# Editing a nanobody against an Erysipelotrichales PRD domain-containing protein

Target sequence: FITLHIHSAISVNKVGQSMEVMRVIREFFKKLQADLNIRIDANSLSYIRLMNHIKFLLLRLNNNEELQMDITEFTKEKFPFAYEQARVLCEQLSHVLRKDLPDSELGYLALHMERILSSTSIS

Starting nanobody: QVQLVESGGGLVQAEGSLRLSCLVSGDFSSAYAMGWYRQAPGKQREFVARIFRSDSTNYADSVRGRFTISKDNSKKTLYLQMGSLQPEDTAVYYCRLDWRNAYWGQGTQVTVSS

The two are predicted to dock like this:
């Protein structure tokens, strides 16, 4: 009984956290599409890659691990608009997760953001 | 290539108004966002206002309600209407266009005297 309750609480907590992250991402891209007057396909390879990256980001945070390479300054210089959008998403994720994301995560989110933006069409 | 030329700066008394213009040569309509930044002597360049492709806007708190950003796609021109100007608004104002890269103009001086 105690074991079942612990497993249920862990499962519900992980499901609840994933649902909140998905809501943040969905709302972020809804606003981005509106602001830029573009369509972003959630079935696209670039979007799926972002979602997979965020999944592993959550695992790294849970294990207190950080990425070995920090590409944040590179992406800020080369893709300044994508970088700024990633910064906004990163802040929104930090609020939901109640954790500061390591700076290295921003660089990779910016790279994924650039890939999504470069593959979009004007709606 | 994209070139940006600002104009409309000058000397104005406090509580006065100015309208800045930024003429964009090259591709205007594909930009994700356009904006104005300013740099006062001895300070870092700071954000003033941004307009997105959809015409939605952002403003720095220090200028909200006093400044209005707009654009005219047919004239390839970005505008900043500045009202209720104060000496603290004195700066070089830069036009910025956001695409995959960022493009900057050369700047136009705005000086607000008391």
């Amino acid at each position: 009984f105690i074991t079942l309750h612990i497993h249920s609480a862990i499962s519900v907590n992980k499901v609840g956290q994933s649902m909140e992250v998905m809501r943040v991402i969905r709302e972020f891209f809804k606003k981005l599409q509106a602001d830029l007057n573009i369509r972003i396909d959630a079935n696209s390879l670039s979007y799926i890659r972002l979602m997979n990256h965020i999944k592993f980001l959550l695992l790294r945070l849970n294990n207190n691990e950080e990425l070995q390479m920090d590409i944040t300054e590179f992406t800020k210089e080369k893709f300044p608009f994508a970088y700024e959008q990633a910064r906004v998403l990163c802040e929104q994720l930090s609020h939901v997760l109640r954790k500061d994301l390591p700076d290295s995560e921003l660089g990779y989110l910016a790279l994924h953001m650039e890939r999504i933006l470069s593959s979009t069409s004007i709606s | 290539q994209v070139q940006l030329v600002e104009s409309g700066g000058g000397l104005v008394q406090a509580e006065g108004s100015l309208r800045l213009s930024c003429l964009v040569s090259g591709d205007f309509s594909s930009a994700y966002a356009m904006g104005w930044y300013r740099q006062a002597p001895g300070k870092q360049r700071e954000f003033v206002a941004r307009i997105f492709r959809s015409d939605s806007t952002n403003y720095a708190d220090s200028v909200r309600g006093r400044f209005t950003i707009s654009k005219d796609n047919s004239k390839k021109t970005l505008y900043l209407q500045m009202g209720s100007l104060q000496p603290e608004d004195t700066a070089v104002y830069y036009c910025r266009l956001d695409w995959r890269n960022a493009y900057w103009g050369q700047g136009t001086q705005v000086t607000v005297s008391s």

The site on this PRD domain-containing protein included a helix and loop spanning target K31 to I38, the target segment from E77 to Q85, and target E114, L117, S118 and I122. Nanobody numbering is sequential rather than by an antibody scheme, and every edit refers to the nanobody.

All structures, and all gains or losses in binding, were computed rather than measured. Each step was compared with the working design, the best sequence up to that point.

## CDR2 and target D35

The first step was R53D + S56N. Binder R53 had hydrogen-bonded to the backbone of target L36 and rested against L36 and I122, while binder S56 had hydrogen-bonded to target D35. The pair was predicted to be very unfavorable for binding, and no reliable pose emerged. A short acid at 53 probably lacked arginine's reach and may have repelled target D35, though either edit could have been responsible.

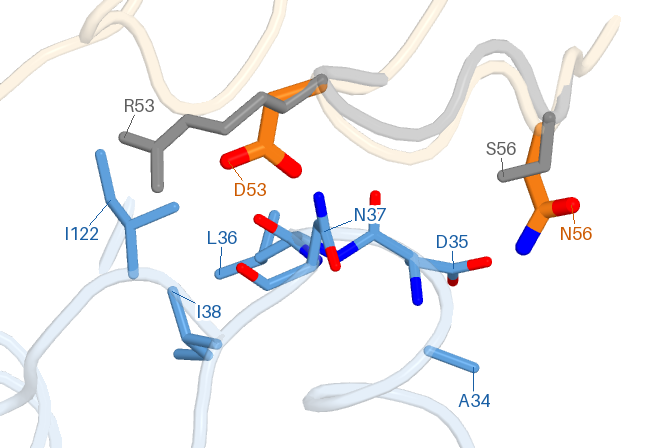
R53D + S56N overlaid on the earlier pose near target D35, L36 and I122, with old side chains gray, new ones orange and target residues blue. In every panel, a dashed line is a polar contact in that particular model; only those that persist from model to model count as bonds in the text.

Next came S54G + W99T. Binder S54 had lain against target D35 and hydrogen-bonded to the backbone of A34 and D35; binder W99 had only grazed target F81. With these edits, the prediction was tighter binding, and both entered the working design. G54 kept the backbone-to-backbone bond with D35 and T99 still grazed F81, while binder Y32 lost its bond to the backbone of target L117. Glycine may have eased the CDR2 turn, but the contacts did not explain the gain or show which edit produced it.

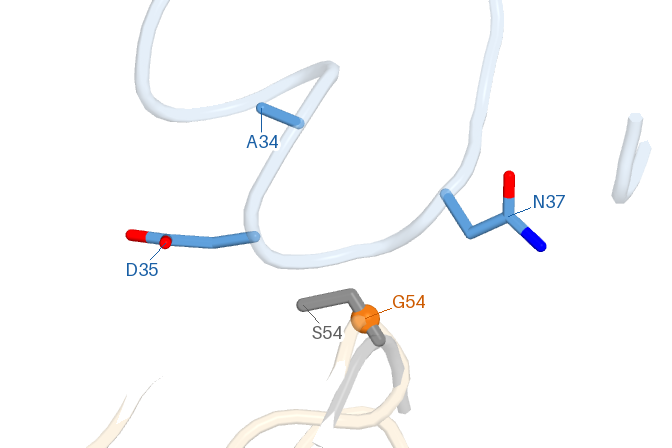
S54G beside target A34, D35 and N37.

## CDR1 and CDR3 around target P80 and F81

Y32E + R96K replaced a CDR1 tyrosine that sat against target L36 and F81, and a CDR3 arginine that brushed target P80. The variant was predicted to be a much weaker binder and could not be placed with confidence. Glutamate plausibly suited that hydrophobic patch poorly, although R96K may have contributed.

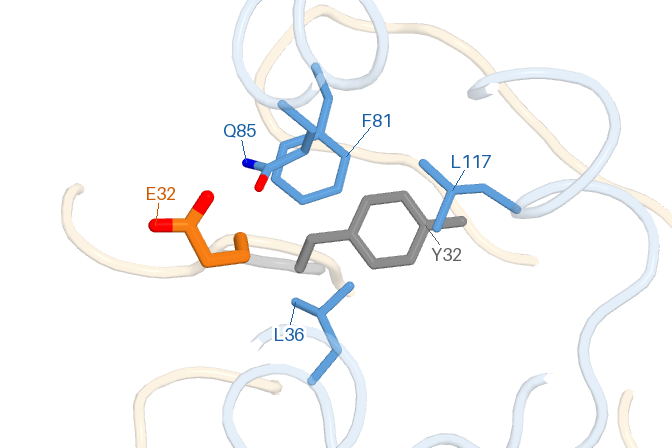
Y32E near target L36, F81 and L117.

N101L changed a CDR3 residue that had only skimmed target K78 and P80. It was computed to be favorable for binding and was carried forward. L101 touched the same residues just as lightly, and binder R100 lost its salt bridge to target E114. These contacts did not account for the improvement.

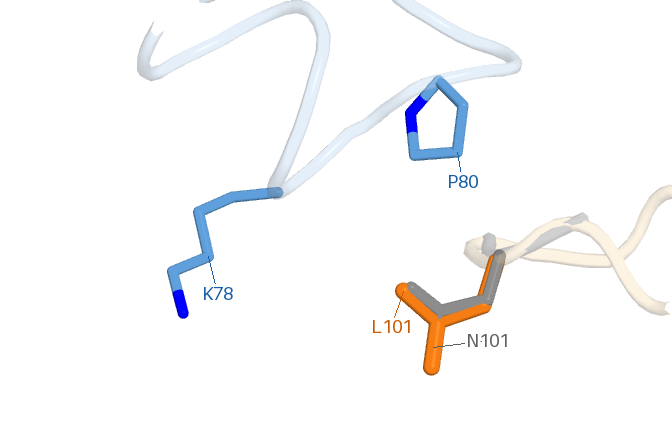
N101L beside target K78 and P80.

## CDR2 and CDR3 across the two sides of the site

R53Y + D98N followed. Binder R53 now had a backbone-to-backbone bond with target D35 alongside its L36 and I122 contacts, and binder D98 lay against target F81. Introducing the pair gave far looser predicted binding, with no dependable pose. A rigid ring may have been a poor substitute for the flexible arginine, but the effect of D98N could not be separated out.

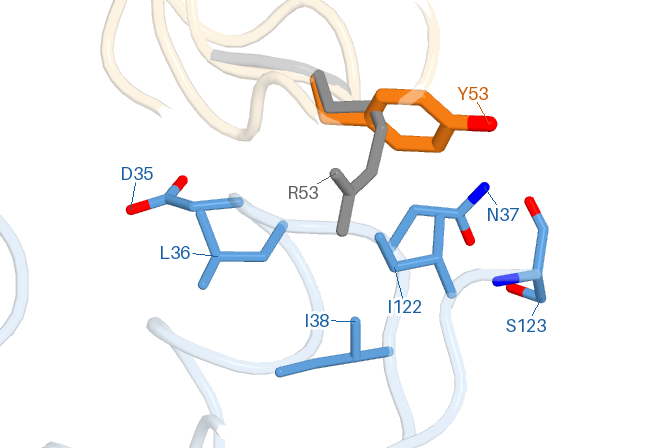
R53Y overlaid on the earlier pose near target D35, L36 and I122.

R53K alone altered the same arginine, with its contacts to target D35, L36 and I122, while keeping the charge. This variant was modelled as a much weaker binder. K53 still leaned on L36 but lost the hydrogen bonds and the I122 contact; binder A102 settling against target P80 did not compensate. Positive charge was evidently not enough, which suggested that arginine's length and guanidinium group mattered.

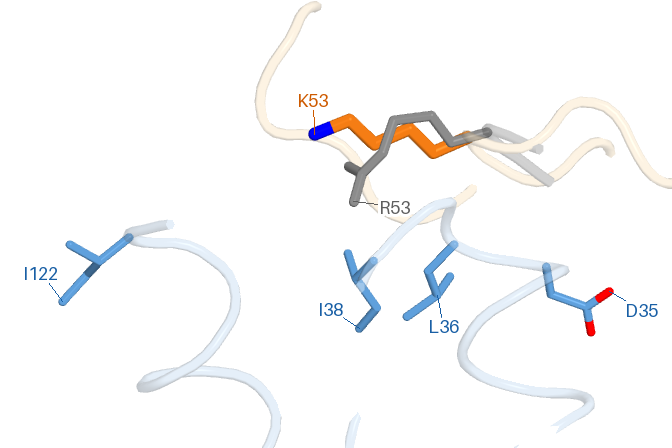
R53K among target D35, L36, I38 and I122.

L101G removed the leucine that skimmed target K78 and P80. The edit was predicted to be about neutral for binding, and L101 stayed. G101 grazed only P80. Elsewhere, binder F52 gained contact with target F81 and binder R100 regained its salt bridge to target E114, while binder R53 lost its backbone bond with target D35. Since glycine did about as well, leucine's earlier advantage over asparagine probably did not come from hydrophobic packing.

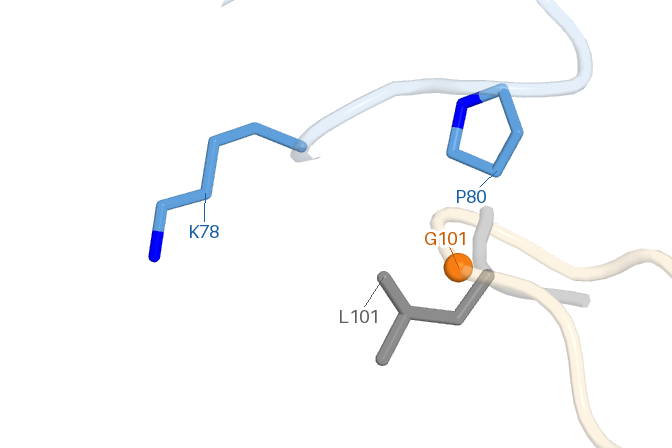
L101G beside target K78 and P80.

In G54I + R100I, the binder's glycine had been bonded through its backbone to target D35. Its arginine had hydrogen-bonded to the backbone of target K78 and lain along F79 and E114. The prediction was far looser binding, and no convincing pose was found. A branched side chain may have strained the CDR2 turn, and isoleucine at 100 could not donate arginine's side-chain hydrogen bonds; either might have sufficed.

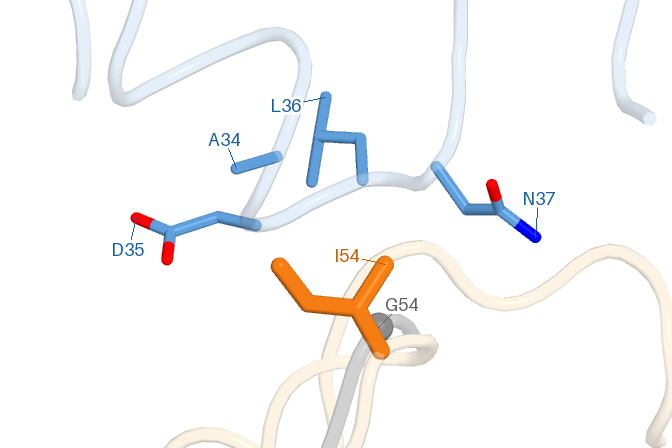
G54I overlaid on the earlier pose near target A34, D35 and N37.

G54R + S56D changed two binder residues that had each hydrogen-bonded to target D35. The result was predicted to be a much weaker binder, again without a trustworthy pose. Aspartate at 56 would have replaced a hydroxyl donor with a like charge facing D35, and arginine may have crowded the turn. Their shares were unresolved.

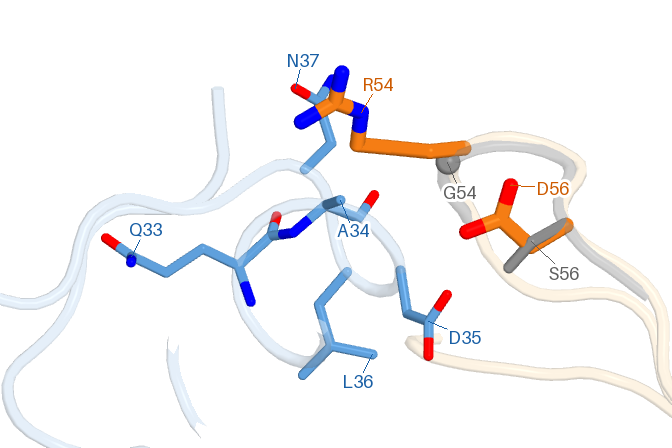
G54R + S56D overlaid on the earlier pose near target A34, D35 and N37.

F52L replaced a CDR2 ring that rested on target D35 in the working design. It was computed to be unfavorable for binding, and F52 stayed. L52 still touched D35, so the contacts gave no clear explanation. A flat ring may simply have covered this surface better.

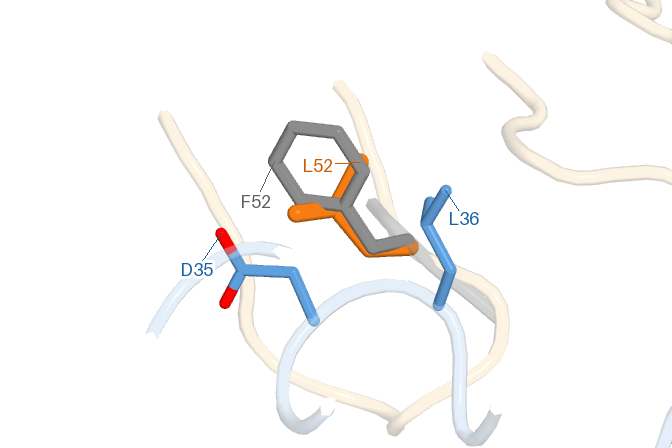
F52L beside target D35 and L36.

## The loops around target F81 and E114

F28I + Y32R made two changes in CDR1. Binder F28 had no consistent contact with the target, while Y32 sat against target L36 and F81. With the pair introduced, predicted binding was tighter, and both joined the working design. R32 kept those contacts, reached target L117 and formed a salt bridge with target E114, while I28 made no steady contact. Binder F52 also gained contact with target F81, and binder A102 with target P80. Arginine plausibly laid its carbon chain across the hydrophobic patch and delivered its charge to the acid, although a contribution from F28I could not be excluded.

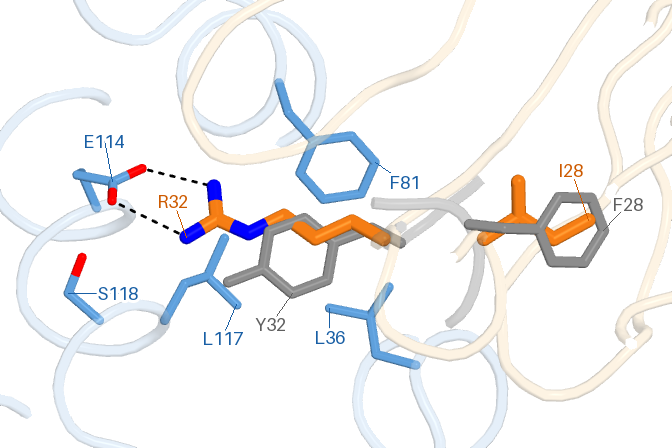
F28I + Y32R, with target L36, F81, E114 and L117.

F52Y + D55G altered the binder ring now resting on target D35 and F81, and a binder aspartate that only brushed D35. The variant was predicted to be about an equally effective binder and was not adopted. Y52 kept both contacts, G55 still brushed D35, and binder L101 settled against target K78. Preserving the aromatic ring seemed to preserve the fit.

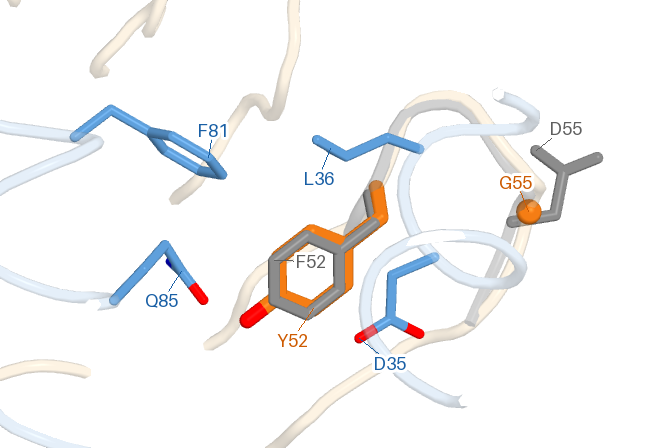
F52Y + D55G near target D35, L36 and F81.

R96W + R100Y exchanged two CDR3 arginines for aromatics. R96 had grazed target P80, while R100 had bonded to the backbone of target K78 and lain along F79 and E114. The pair was predicted to be strongly unfavorable for binding, and no reliable pose emerged. Removing positive charge near E114 and adding bulk were both plausible causes, but neither edit was tested alone.

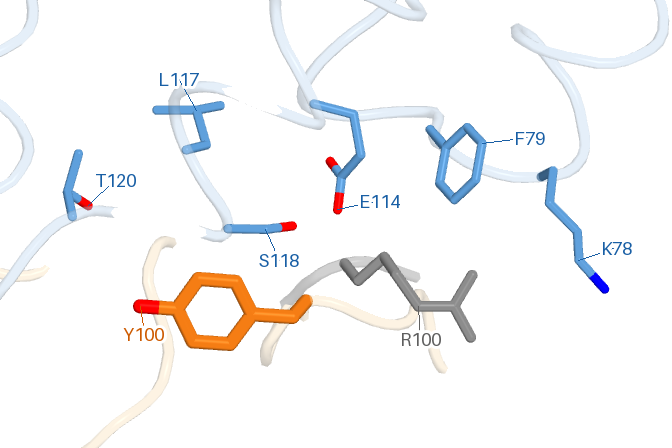
R100Y near target K78, F79 and E114.

## CDR2 and its neighbors along target A34 to N37

G54V added a branched side chain where the binder had met target D35 only through a backbone bond. Modelled binding became far looser. V54 kept that bond and pressed against target D35 and N37, but binder R53 lost its backbone bond with D35, and binder R100 its bond to target K78. Valine probably shifted the loop and disturbed the wider fit, so extra contact came at a cost.

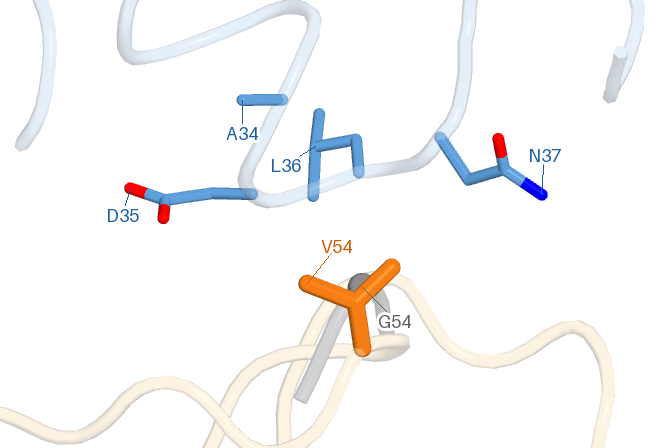
G54V beside target A34, D35 and N37.

A33D + R53Y changed a CDR1 alanine that grazed target F81, along with the arginine engaging target D35, L36 and I122. The variant was predicted to be a much weaker binder and had no dependable pose. R53Y had now fared badly with two different partners, which pointed toward the tyrosine, though an acid beside F81 could also have been costly.

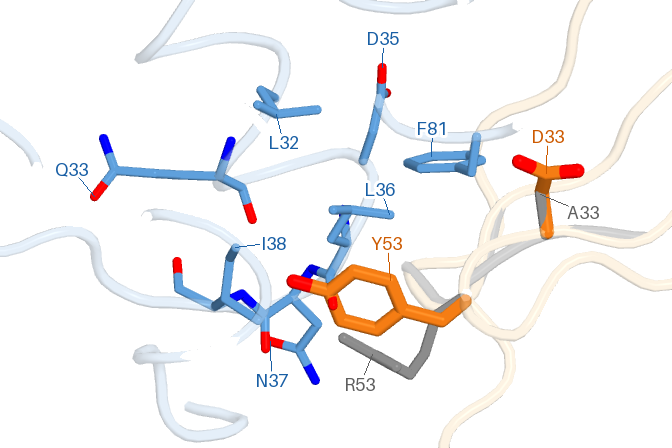
A33D + R53Y overlaid on the earlier pose near target D35, L36 and F81.

F52P replaced the binder ring lying on target D35 and F81. It was computed to be highly unfavorable for binding. P52 touched D35 but no longer reached F81. Proline probably both gave up the ring's coverage and constrained the backbone leading into the CDR2 turn.

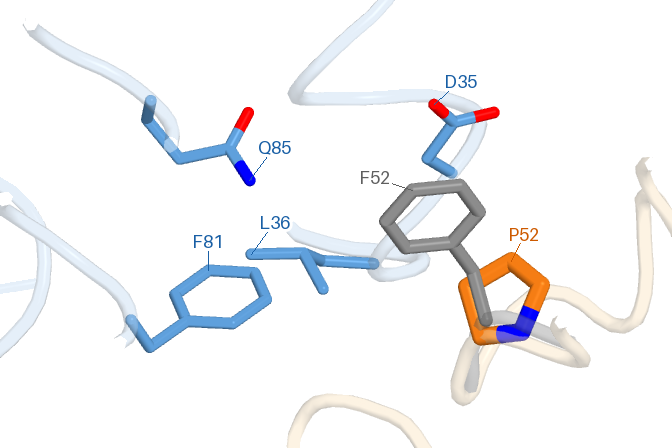
F52P near target D35, L36 and F81.

R53M + G54N changed the neighboring binder residues that both bonded to the backbone of target D35, with R53 also engaging target L36 and I122. The prediction was looser binding, though the drop was smaller than for R53K or G54V. Both backbone bonds to D35 survived, and N54 lay against target A34 and D35 and hydrogen-bonded to the A34 backbone. M53 touched L36 but lost the bond to it and the I122 contact, and binder R100 lost its bond to target K78. Keeping the backbone pairing may have limited the damage.

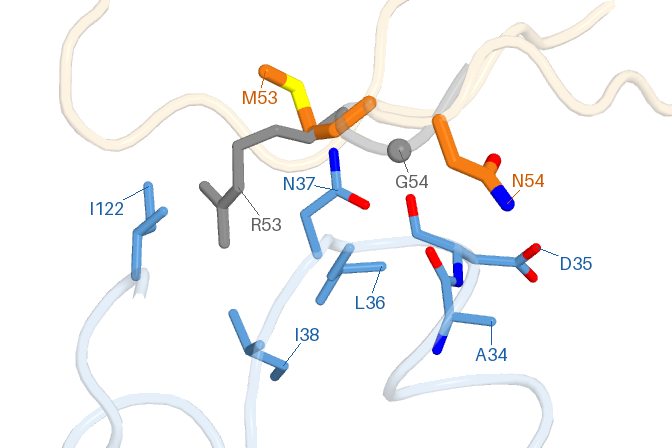
R53M + G54N near target A34, D35, L36 and I122.

F52I + L101I replaced the binder ring on target D35 and F81, and the leucine that skimmed target E77, K78 and P80. This variant was predicted to be a far weaker binder. I52 touched D35 and L36 but not F81, and I101 grazed K78 and P80. Binder R53 lost its backbone bond with target D35, R100 its bond to target K78, and A102 its contact with target P80. Given the other results at 52, losing the ring was the likelier cause.

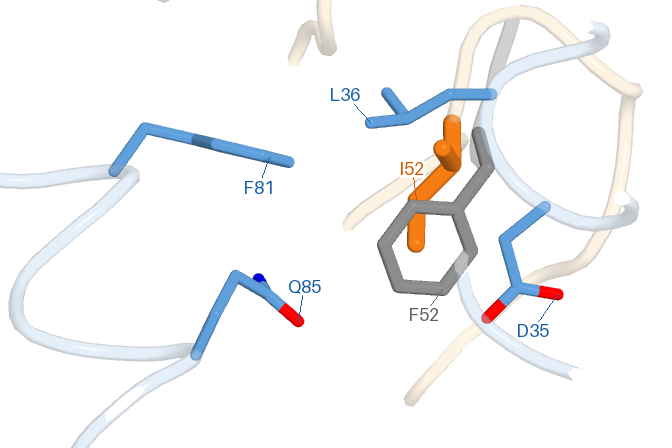
F52I near target D35, L36 and F81.

## The resulting interface

The best design carried F28I + Y32R + S54G + W99T + N101L. It was predicted to bind far better than the starting nanobody, with a confidently modelled interface.

Final sequence: QVQLVESGGGLVQAEGSLRLSCLVSGDISSARAMGWYRQAPGKQREFVARIFRGDSTNYADSVRGRFTISKDNSKKTLYLQMGSLQPEDTAVYYCRLDTRLAYWGQGTQVTVSS

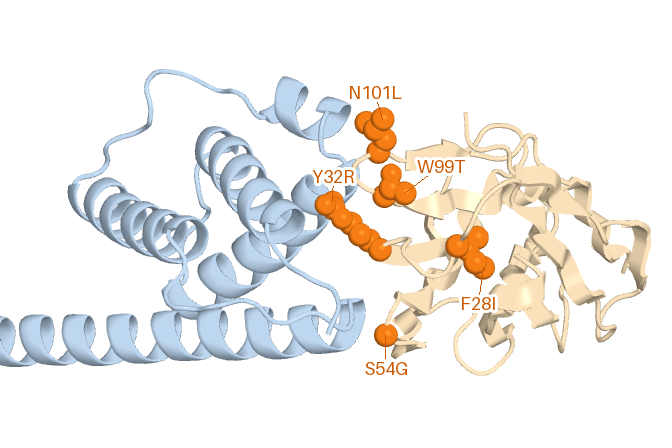
The final complex, with the target pale blue, the nanobody pale orange and side chains that differ from the start as orange spheres.

Against target D35 and L36, the predictions favored a closely fitted CDR2. That meant an aromatic ring at binder 52 spanning target D35 and F81, arginine at 53 bonding to the L36 backbone and reaching I122, and glycine at 54 pairing with the D35 backbone. Serine at 56 supplied a hydrogen bond to D35, though it was never changed alone.

Across the rest of the site, they favored arginine at binder 32, covering target L36, F81 and L117 while pairing with E114, and retaining arginine at 100 against target K78, F79 and E114. Both preferences rested on paired edits. Binder D98 and A102 added packing on target F81 and P80, respectively, while position 101 accepted leucine or glycine.

The predictions argued against non-aromatic residues at binder 52, replacing R53 even with lysine, and branched or bulky side chains at 54. Every variant that introduced an acid near target D35 or F81 was also predicted to bind much more weakly, although each carried a second edit.